# Designing a minibinder for a YbaK domain protein

The site on this YbaK/aminoacyl-tRNA synthetase-associated domain-containing protein posed a mixed chemical problem. A binder had to satisfy the backbone hydrogen bonds of an exposed strand, cover the hydrophobic side chains beside it, and accommodate the acids and amides around them.

Target sequence: MDKLALLEWLDQEGISYELVEHPVVETMEALNQVEQRYPGYQAKNLFVRDDKKQRYLLITVMEDQTVDMKKLRRELETRRLSFASADDLAQILKLTPGSVTPFGLLNDQEHRVEFVLDQDYLAGEQVLGIHPNHNDATVWINTNDLLTLLDQHGTTIHVLDFDAVNSAE

Starting design, an 87-residue minibinder: RRRRDVRRLRAAAERAKRKYFGDSDDPRLRIEYRVRIRDGRFRIYIGYSDGPRRLTITLAVPVTDAELAIREIDAAFELLAAIYRAR

The predicted pose of the binder on its target:
């Protein structure tokens, strides 16, 4: 499912979202130069896997949040974690490195990837800014709607308090 | 006192489970919760599964604030129920 197919699918499902189109952005710094519909709620997305490639995680956190792989490994009881390759991203999620997004999980037909969400998205504006499978646009979507559509797809979901995870000894 | 607080949190989880999932008759649905203490915090794992699918919310609340933990337990079960019912 590419950008257009994704947006058409969201419309067909009756899911509300706001779309902001912009020039292609490759980094978080470039993305911050685009007008922010909900400041602070632009998502930072990481695609990681364990050292045996048995578990893949897509991690979505607030822009200013830290992801400590060692502490996350202990929290989720995984093996050692590292970034997944661009080949893994293309084969499993049908995405390129500049376009990592939770919407790519809808392309994961075998449910190989677990979704890990920053609990802070459940508070405040309760929205996320994420790419619609291409980095020339940002979709602003309600947090609970995103969780619902991923759960309906069959994705395993973990909602974590990353401040608590990162402060663990 | 810590044992008493853990019992209070487990009771709150059981009440919330009944409140939000008590009339479910889905035989594959499993509602799980665990309360542990680690690093001066209550670590509260709340989730459901129906076979291979899982949704888990993990709360971390200072052990000095059991009342906050009780409120967050109820809110977590409410969210899980809303997502489950939207299926």

All structures were computed, and each effect came from comparing predicted interfaces rather than from measurement.

In the starting design, the binder's third strand paired with the target strand at Ile157 and Val159. The binder's second helix lay against target Leu122, Asn144 and Leu147, while binder arginines formed salt bridges with target Glu75 and Asp151.

## Candidate 1: R43A and R87Q

R43A with R87Q greatly reduced predicted binding. Binder Arg43, on the second strand, lost its salt bridge to target Glu75, although binder Arg38 picked up that acid. At the binder's C-terminus, Arg87 had paired with target Asp151, whereas glutamine only brushed Gln152. Removing positive charge beside these acids was probably costly.

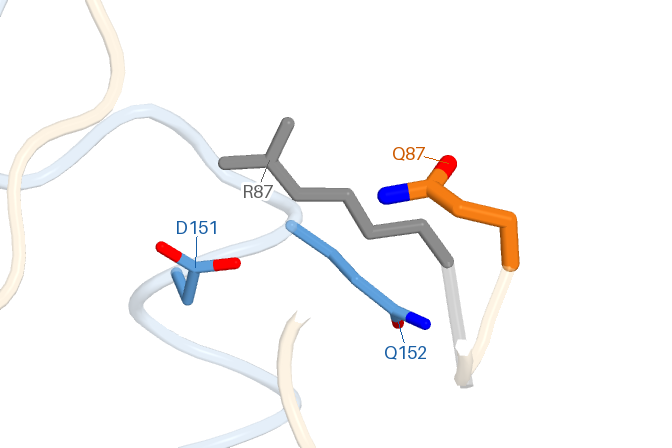
R87Q with target Asp151 and Gln152, showing the old side chain in gray, the new one in orange and target residues in blue. Dashes in these pictures mark polar contacts in a single prediction; the discussion ignores those that don't recur across predictions.

## Candidate 2: Y45T and R53L

Y45T and R53L were predicted to bind far worse. On the binder's second strand, Tyr45 had grazed target Glu75, and on its third, Arg53 had rested against target Gly154. The variant could not be placed reliably, so contacts offered no explanation.

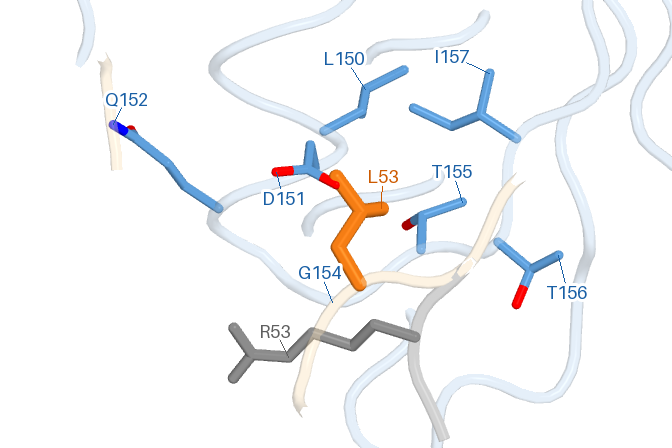
R53L, laid onto the earlier design's pose, with target residues including Asp151, Gly154 and Ile157.

## Candidate 3: L79H and R87Q

Combining L79H with R87Q was predicted to be harmful. Leu79, on the binder's second helix, had covered target Leu122 and Asn144. Histidine still met Leu122 and hydrogen-bonded to Asn144, while binder Gln87 again lacked the bridge to target Asp151. Either that loss or a polar ring beside a leucine could have been responsible.

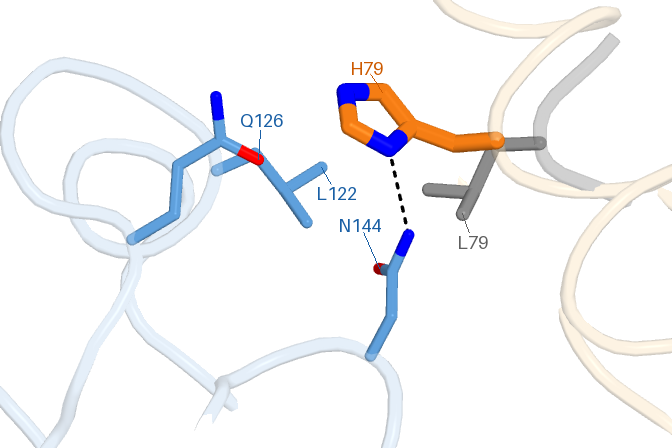
L79H with target Leu122, Gln126 and Asn144.

## Candidate 4: R43K and L55I

With R43K and L55I, predicted binding improved. Binder Lys43 kept the salt bridge to target Glu75, and Ile55, on the binder's pairing strand, lay against target Ile157 as leucine had. Isoleucine's β-branched side chain favors strands and may have steadied this one, but neither change was tested alone. Both were carried forward in the best design so far.

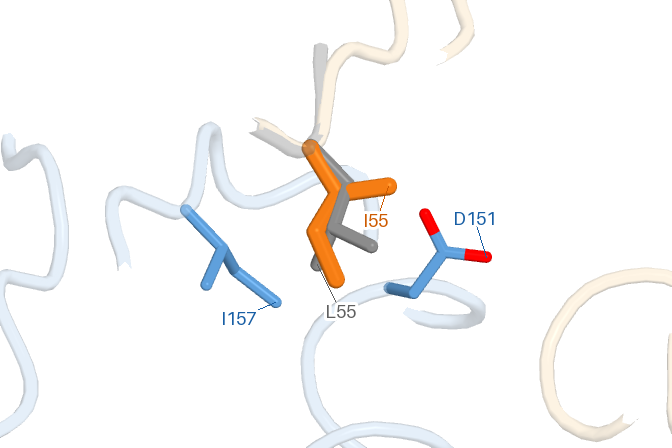
L55I with target Asp151 and Ile157.

## Candidate 5: I57V and I83L

Predicted binding fell sharply with I57V and I83L. On the pairing strand, the smaller Val57 still touched target Val159. On the helix, Leu83 kept target Leu147 but traded Asp151 for Thr148. Elsewhere, binder Arg41 left target Ala164, binder Leu79 left target Asn144, and binder Thr58 lost its backbone hydrogen bond to target Gln119. These modest differences in shape apparently spread across the interface.

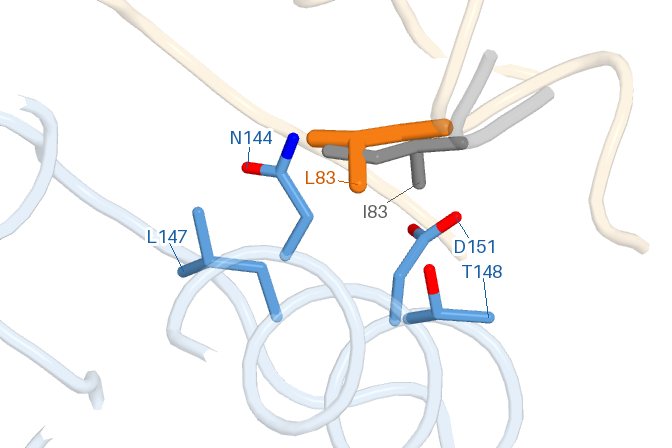
I83L with target Asn144, Leu147, Thr148 and Asp151.

## Candidate 6: I55W and L59Y

I55W and L59Y, both on the pairing strand, were predicted to be very harmful. Tryptophan reached beyond target Ile157 to Leu147, Val159 and Asp151, hydrogen-bonding to the last. Tyr59 skimmed target Gln119, as leucine had, and also Asp161.

Binder Thr56 and Thr58 gained hydrogen bonds to target His158 and Asp161. However, binder Tyr48 lost its bond to target Asp151, Thr58 lost Gln119, and Arg41 lost Ala164. The added bulk seemed to displace existing interactions.

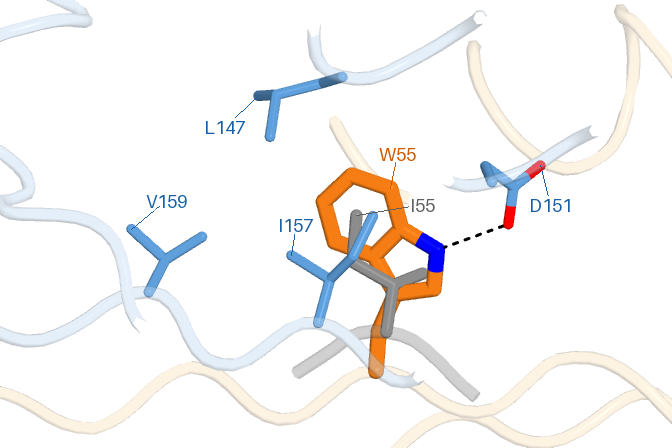
I55W with target Leu147, Asp151, Ile157 and Val159.

## Candidate 7: Y45V and R87F

The design carrying Y45V and R87F was predicted to bind much worse. In the best design so far, binder Tyr45 and Arg87 only grazed target Glu75 and Gln152, respectively. The variant's placement was uncertain, and losing such light contacts did not explain the decline.

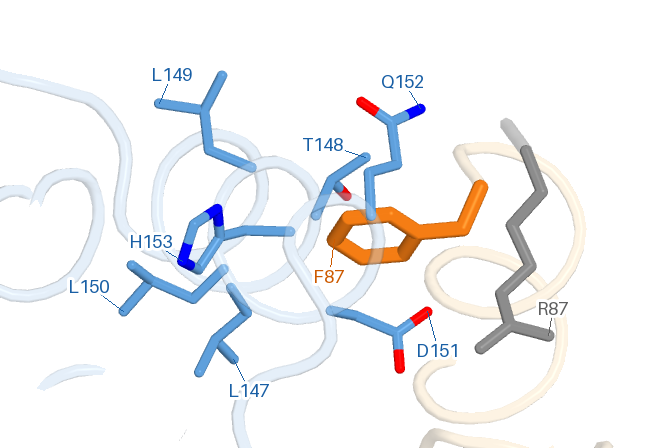
R87F, laid onto the earlier design's pose, with target Leu147 through His153.

## Candidate 8: R54K and L59E

R54K with L59E reduced predicted binding substantially. On the pairing strand, Lys54 preserved arginine's contact with target Thr156 and its backbone bond to Ile157. Glu59, like leucine, scarcely met target Gln119. Binder Arg41 and Thr58 again lost target Ala164 and Gln119. Repulsion between the new glutamate and target Asp161 was one possible cause.

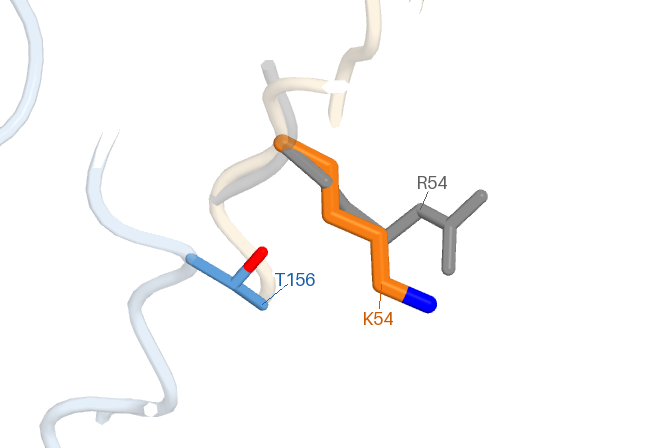
R54K with target Thr156.

## Candidate 9: R54D and L79M

R54D and L79M together proved very harmful to predicted binding. No dependable pose showed what became of binder Arg54's contacts with target Thr156 and Ile157, or binder Leu79's with target Leu122 and Asn144. Aspartate is a poor strand former and reversed the charge facing an acidic site, so it may have contributed.

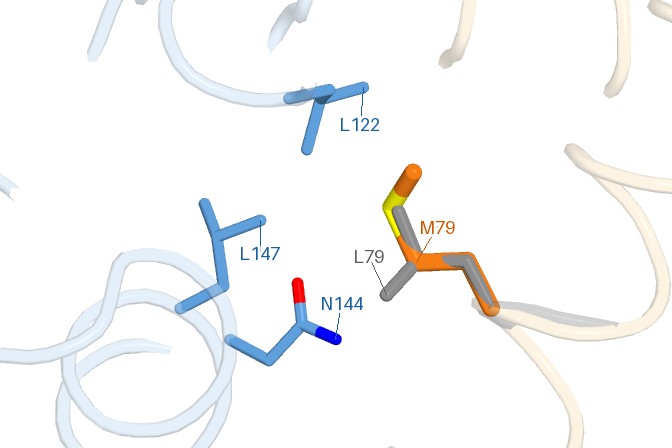
L79M, laid onto the earlier design's pose, with target Leu122, Asn144 and Leu147.

## Candidate 10: L79F and A86H

L79F and A86H, both on the binder's second helix, lowered predicted binding. His86 retained alanine's backbone hydrogen bond to target Gln152. Phe79 kept target Leu122 and Asn144 and added Leu147, while binder Ile83 shifted from Leu147 to Asn144. The ring appeared to take over its neighbor's contact instead of extending the covered surface.

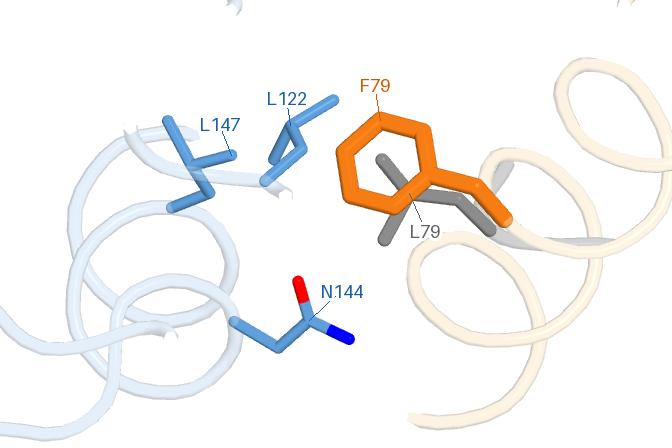
L79F with target Leu122, Asn144 and Leu147.

## Candidate 11: R41F and L79M

A large drop in predicted binding followed R41F and L79M. Arg41, on the binder's second strand, had lain against target Ala164, but phenylalanine found no lasting partner. Binder Met79 held target Leu122 without Asn144, and binder Thr58 lost its bond to target Gln119. Neither replacement seemed to fit as well as the original.

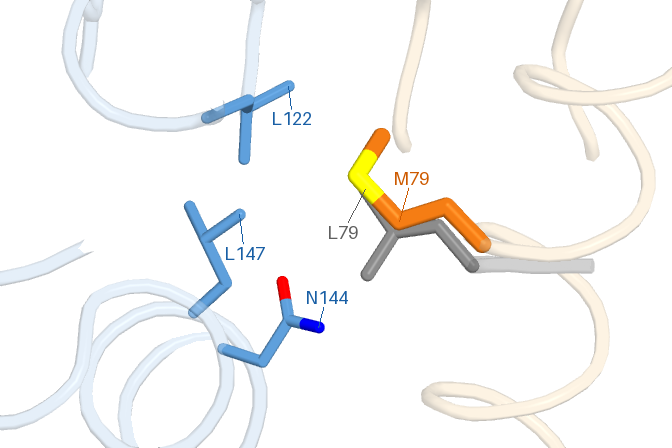
L79M with target Leu122, Asn144 and Leu147.

## Candidate 12: R41Y

R41Y alone was predicted to bind far worse. Like phenylalanine, tyrosine failed to keep the contact with target Ala164, and binder Thr58 again lost target Gln119. This isolated position 41, suggesting that a long, flexible arginine suited the target's C-terminal helix better than a rigid ring.

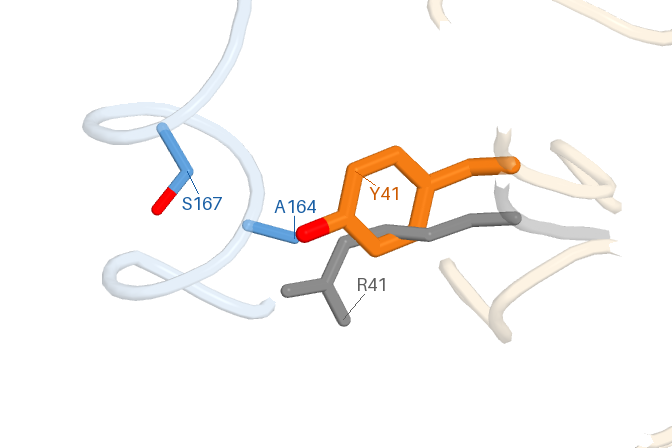
R41Y with target Ala164 and Ser167.

## Candidate 13: D39Y

D39Y was predicted to be highly harmful. Asp39, in a binder loop, had rested against target Ala168, and the variant had no trustworthy placement. Aspartate often stabilizes tight turns, so tyrosine may have disturbed the loop, though the contacts could not confirm this.

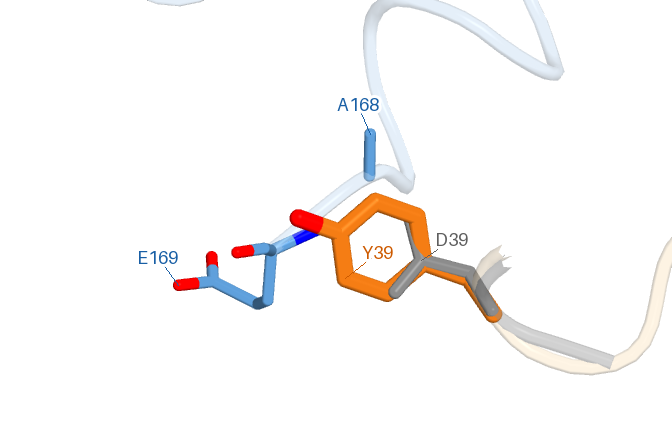
D39Y, laid onto the earlier design's pose, with target Ala168 and Glu169.

## Candidate 14: I57F

Predicted binding was reduced by I57F. Phenylalanine kept isoleucine's contact with target Val159 and also reached Leu122, but neighboring binder Thr58 lost its bond to target Gln119. Considered alongside the earlier valine variant, this suggested that isoleucine's size and shape suited the middle of the pairing strand.

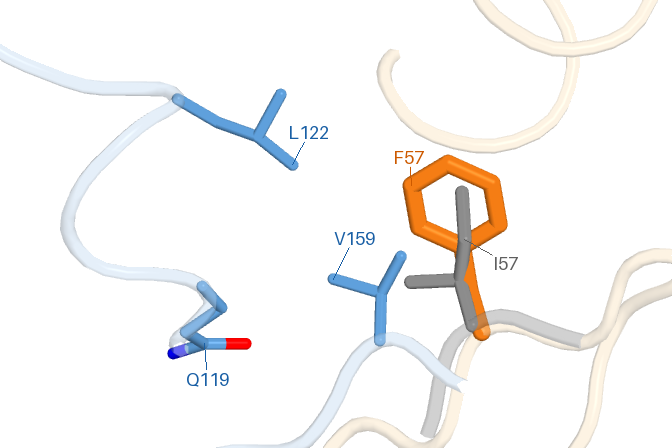
I57F with target Gln119, Leu122 and Val159.

## Candidate 15: Y45L

Y45L was predicted to be helpful. Binder Tyr45 had only brushed target Glu75, and leucine made no persistent target contact, so the contacts did not explain the gain. Threonine and valine had fared badly here, but each came with another change. Leu45 joined Lys43 and Ile55 in the best design so far.

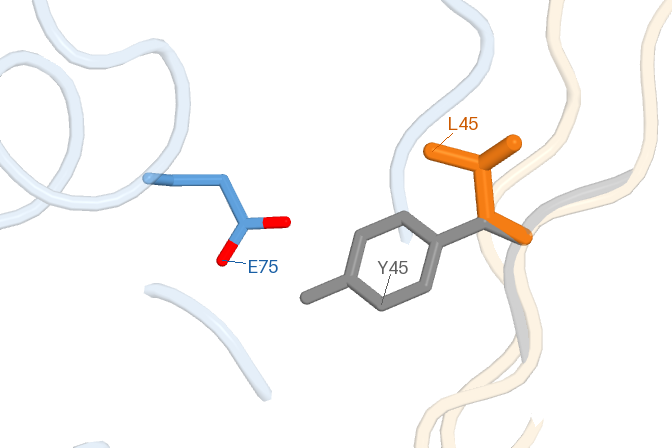
Y45L with target Glu75.

## Candidate 16: R41Y

R41Y, now combined with Leu45, was predicted to bind worse. In this background, binder Arg41 both touched target Ala164 and hydrogen-bonded to Ser167. Tyrosine kept only Ala164, and binder Arg38 came close to the like-charged target Arg74. The penalty was milder than before but again pointed to the value of arginine's flexible, polar reach.

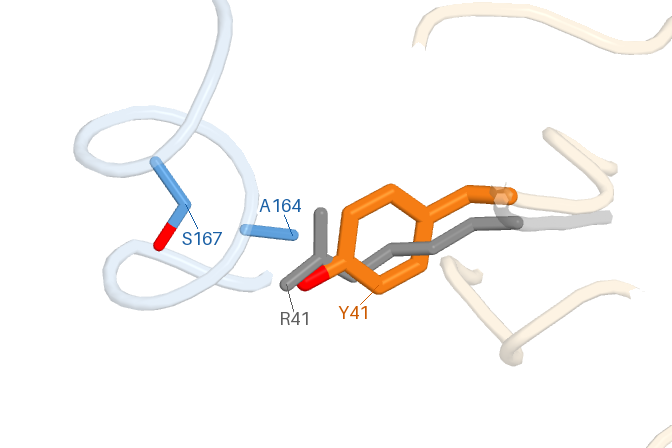
R41Y with target Ala164 and Ser167.

## Candidate 17: R54D and I83H

Pairing R54D with I83H cut predicted binding steeply. Binder Arg54 had met target Thr156 and Ile157, and binder Ile83 had covered target Leu147 and Asp151. As with the earlier Asp54 variant, no reliable pose emerged. That cast suspicion on aspartate, although a polar histidine against Leu147 could also have hurt.

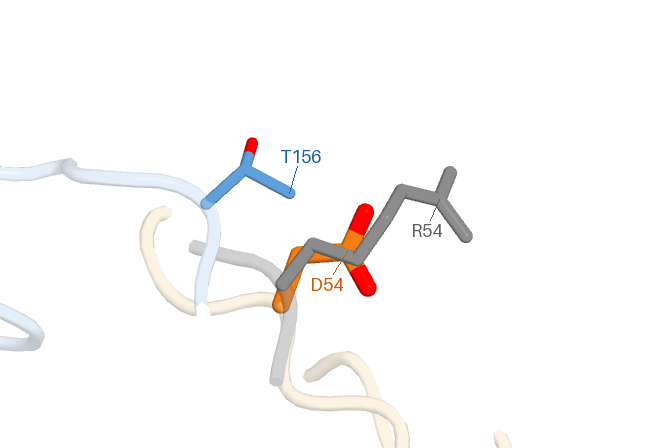
R54D with target Thr156.

## Candidate 18: K43E and L59F

K43E with L59F was predicted to bind much worse. Reversing the charge at binder position 43 removed the salt bridge to target Glu75, a likely source of the loss. Phe59 grazed target Gln119, like leucine, and also Asp161. Along the binder's pairing strand, Thr58 gained a backbone bond to target Asp161, Arg53 moved from Asp151 to Gly154, and Arg54 left Thr156.

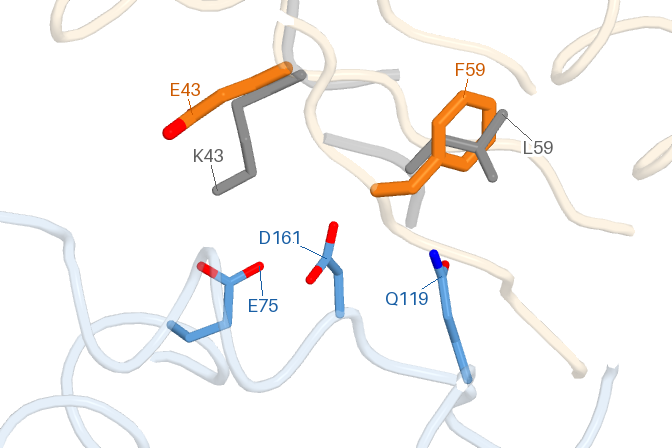
L59F and K43E with target Glu75, Gln119 and Asp161.

## The final design and what the target favors

Candidate 15 was the best overall. It carried R43K, Y45L and L55I, had a confidently modelled interface, and was predicted to bind better than the starting design.

Final sequence: RRRRDVRRLRAAAERAKRKYFGDSDDPRLRIEYRVRIRDGRFKILIGYSDGPRRITITLAVPVTDAELAIREIDAAFELLAAIYRAR

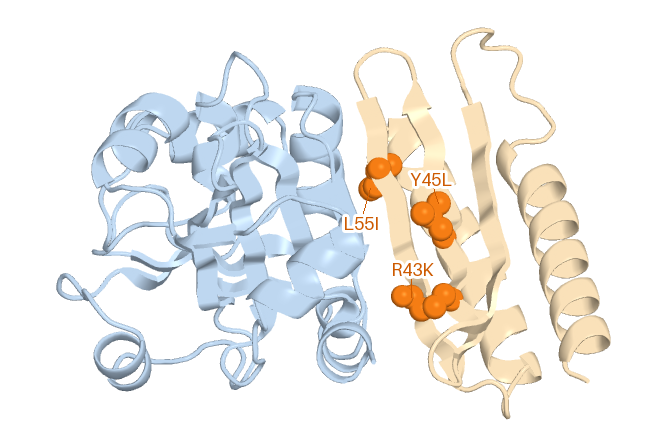
The whole final complex, with the target in pale blue, the binder in pale orange and side chains that differ from the start as orange spheres.

The predictions favored a binder strand, residues 54 to 58, paired through its backbone with target Ile157 and Val159, with isoleucines at 55 and 57 covering those side chains. Binder Thr58's backbone bond to target Gln119 was a useful sign of fit, since every candidate that lost it fared worse. On the helix, they favored medium-sized aliphatic residues: Leu79 against target Leu122 and Asn144, and Ile83 against Leu147 and Asp151.

Around this core, the preferred design placed Lys43 at target Glu75, Arg53 and Tyr48 at target Asp151, and Arg41 at target Ala164 and Ser167. It kept Asp39 in the loop and preferred leucine to tyrosine at 45.

The predictions argued against aromatic replacements at binder positions 39, 41 and 57. Less certainly, because those changes came in pairs, they disfavored rings at 55, 59 and 79, acids at 43, 54 and 59, and loss of the charge at 87. Larger side chains often reached more of the target, but none of those gains improved predicted binding.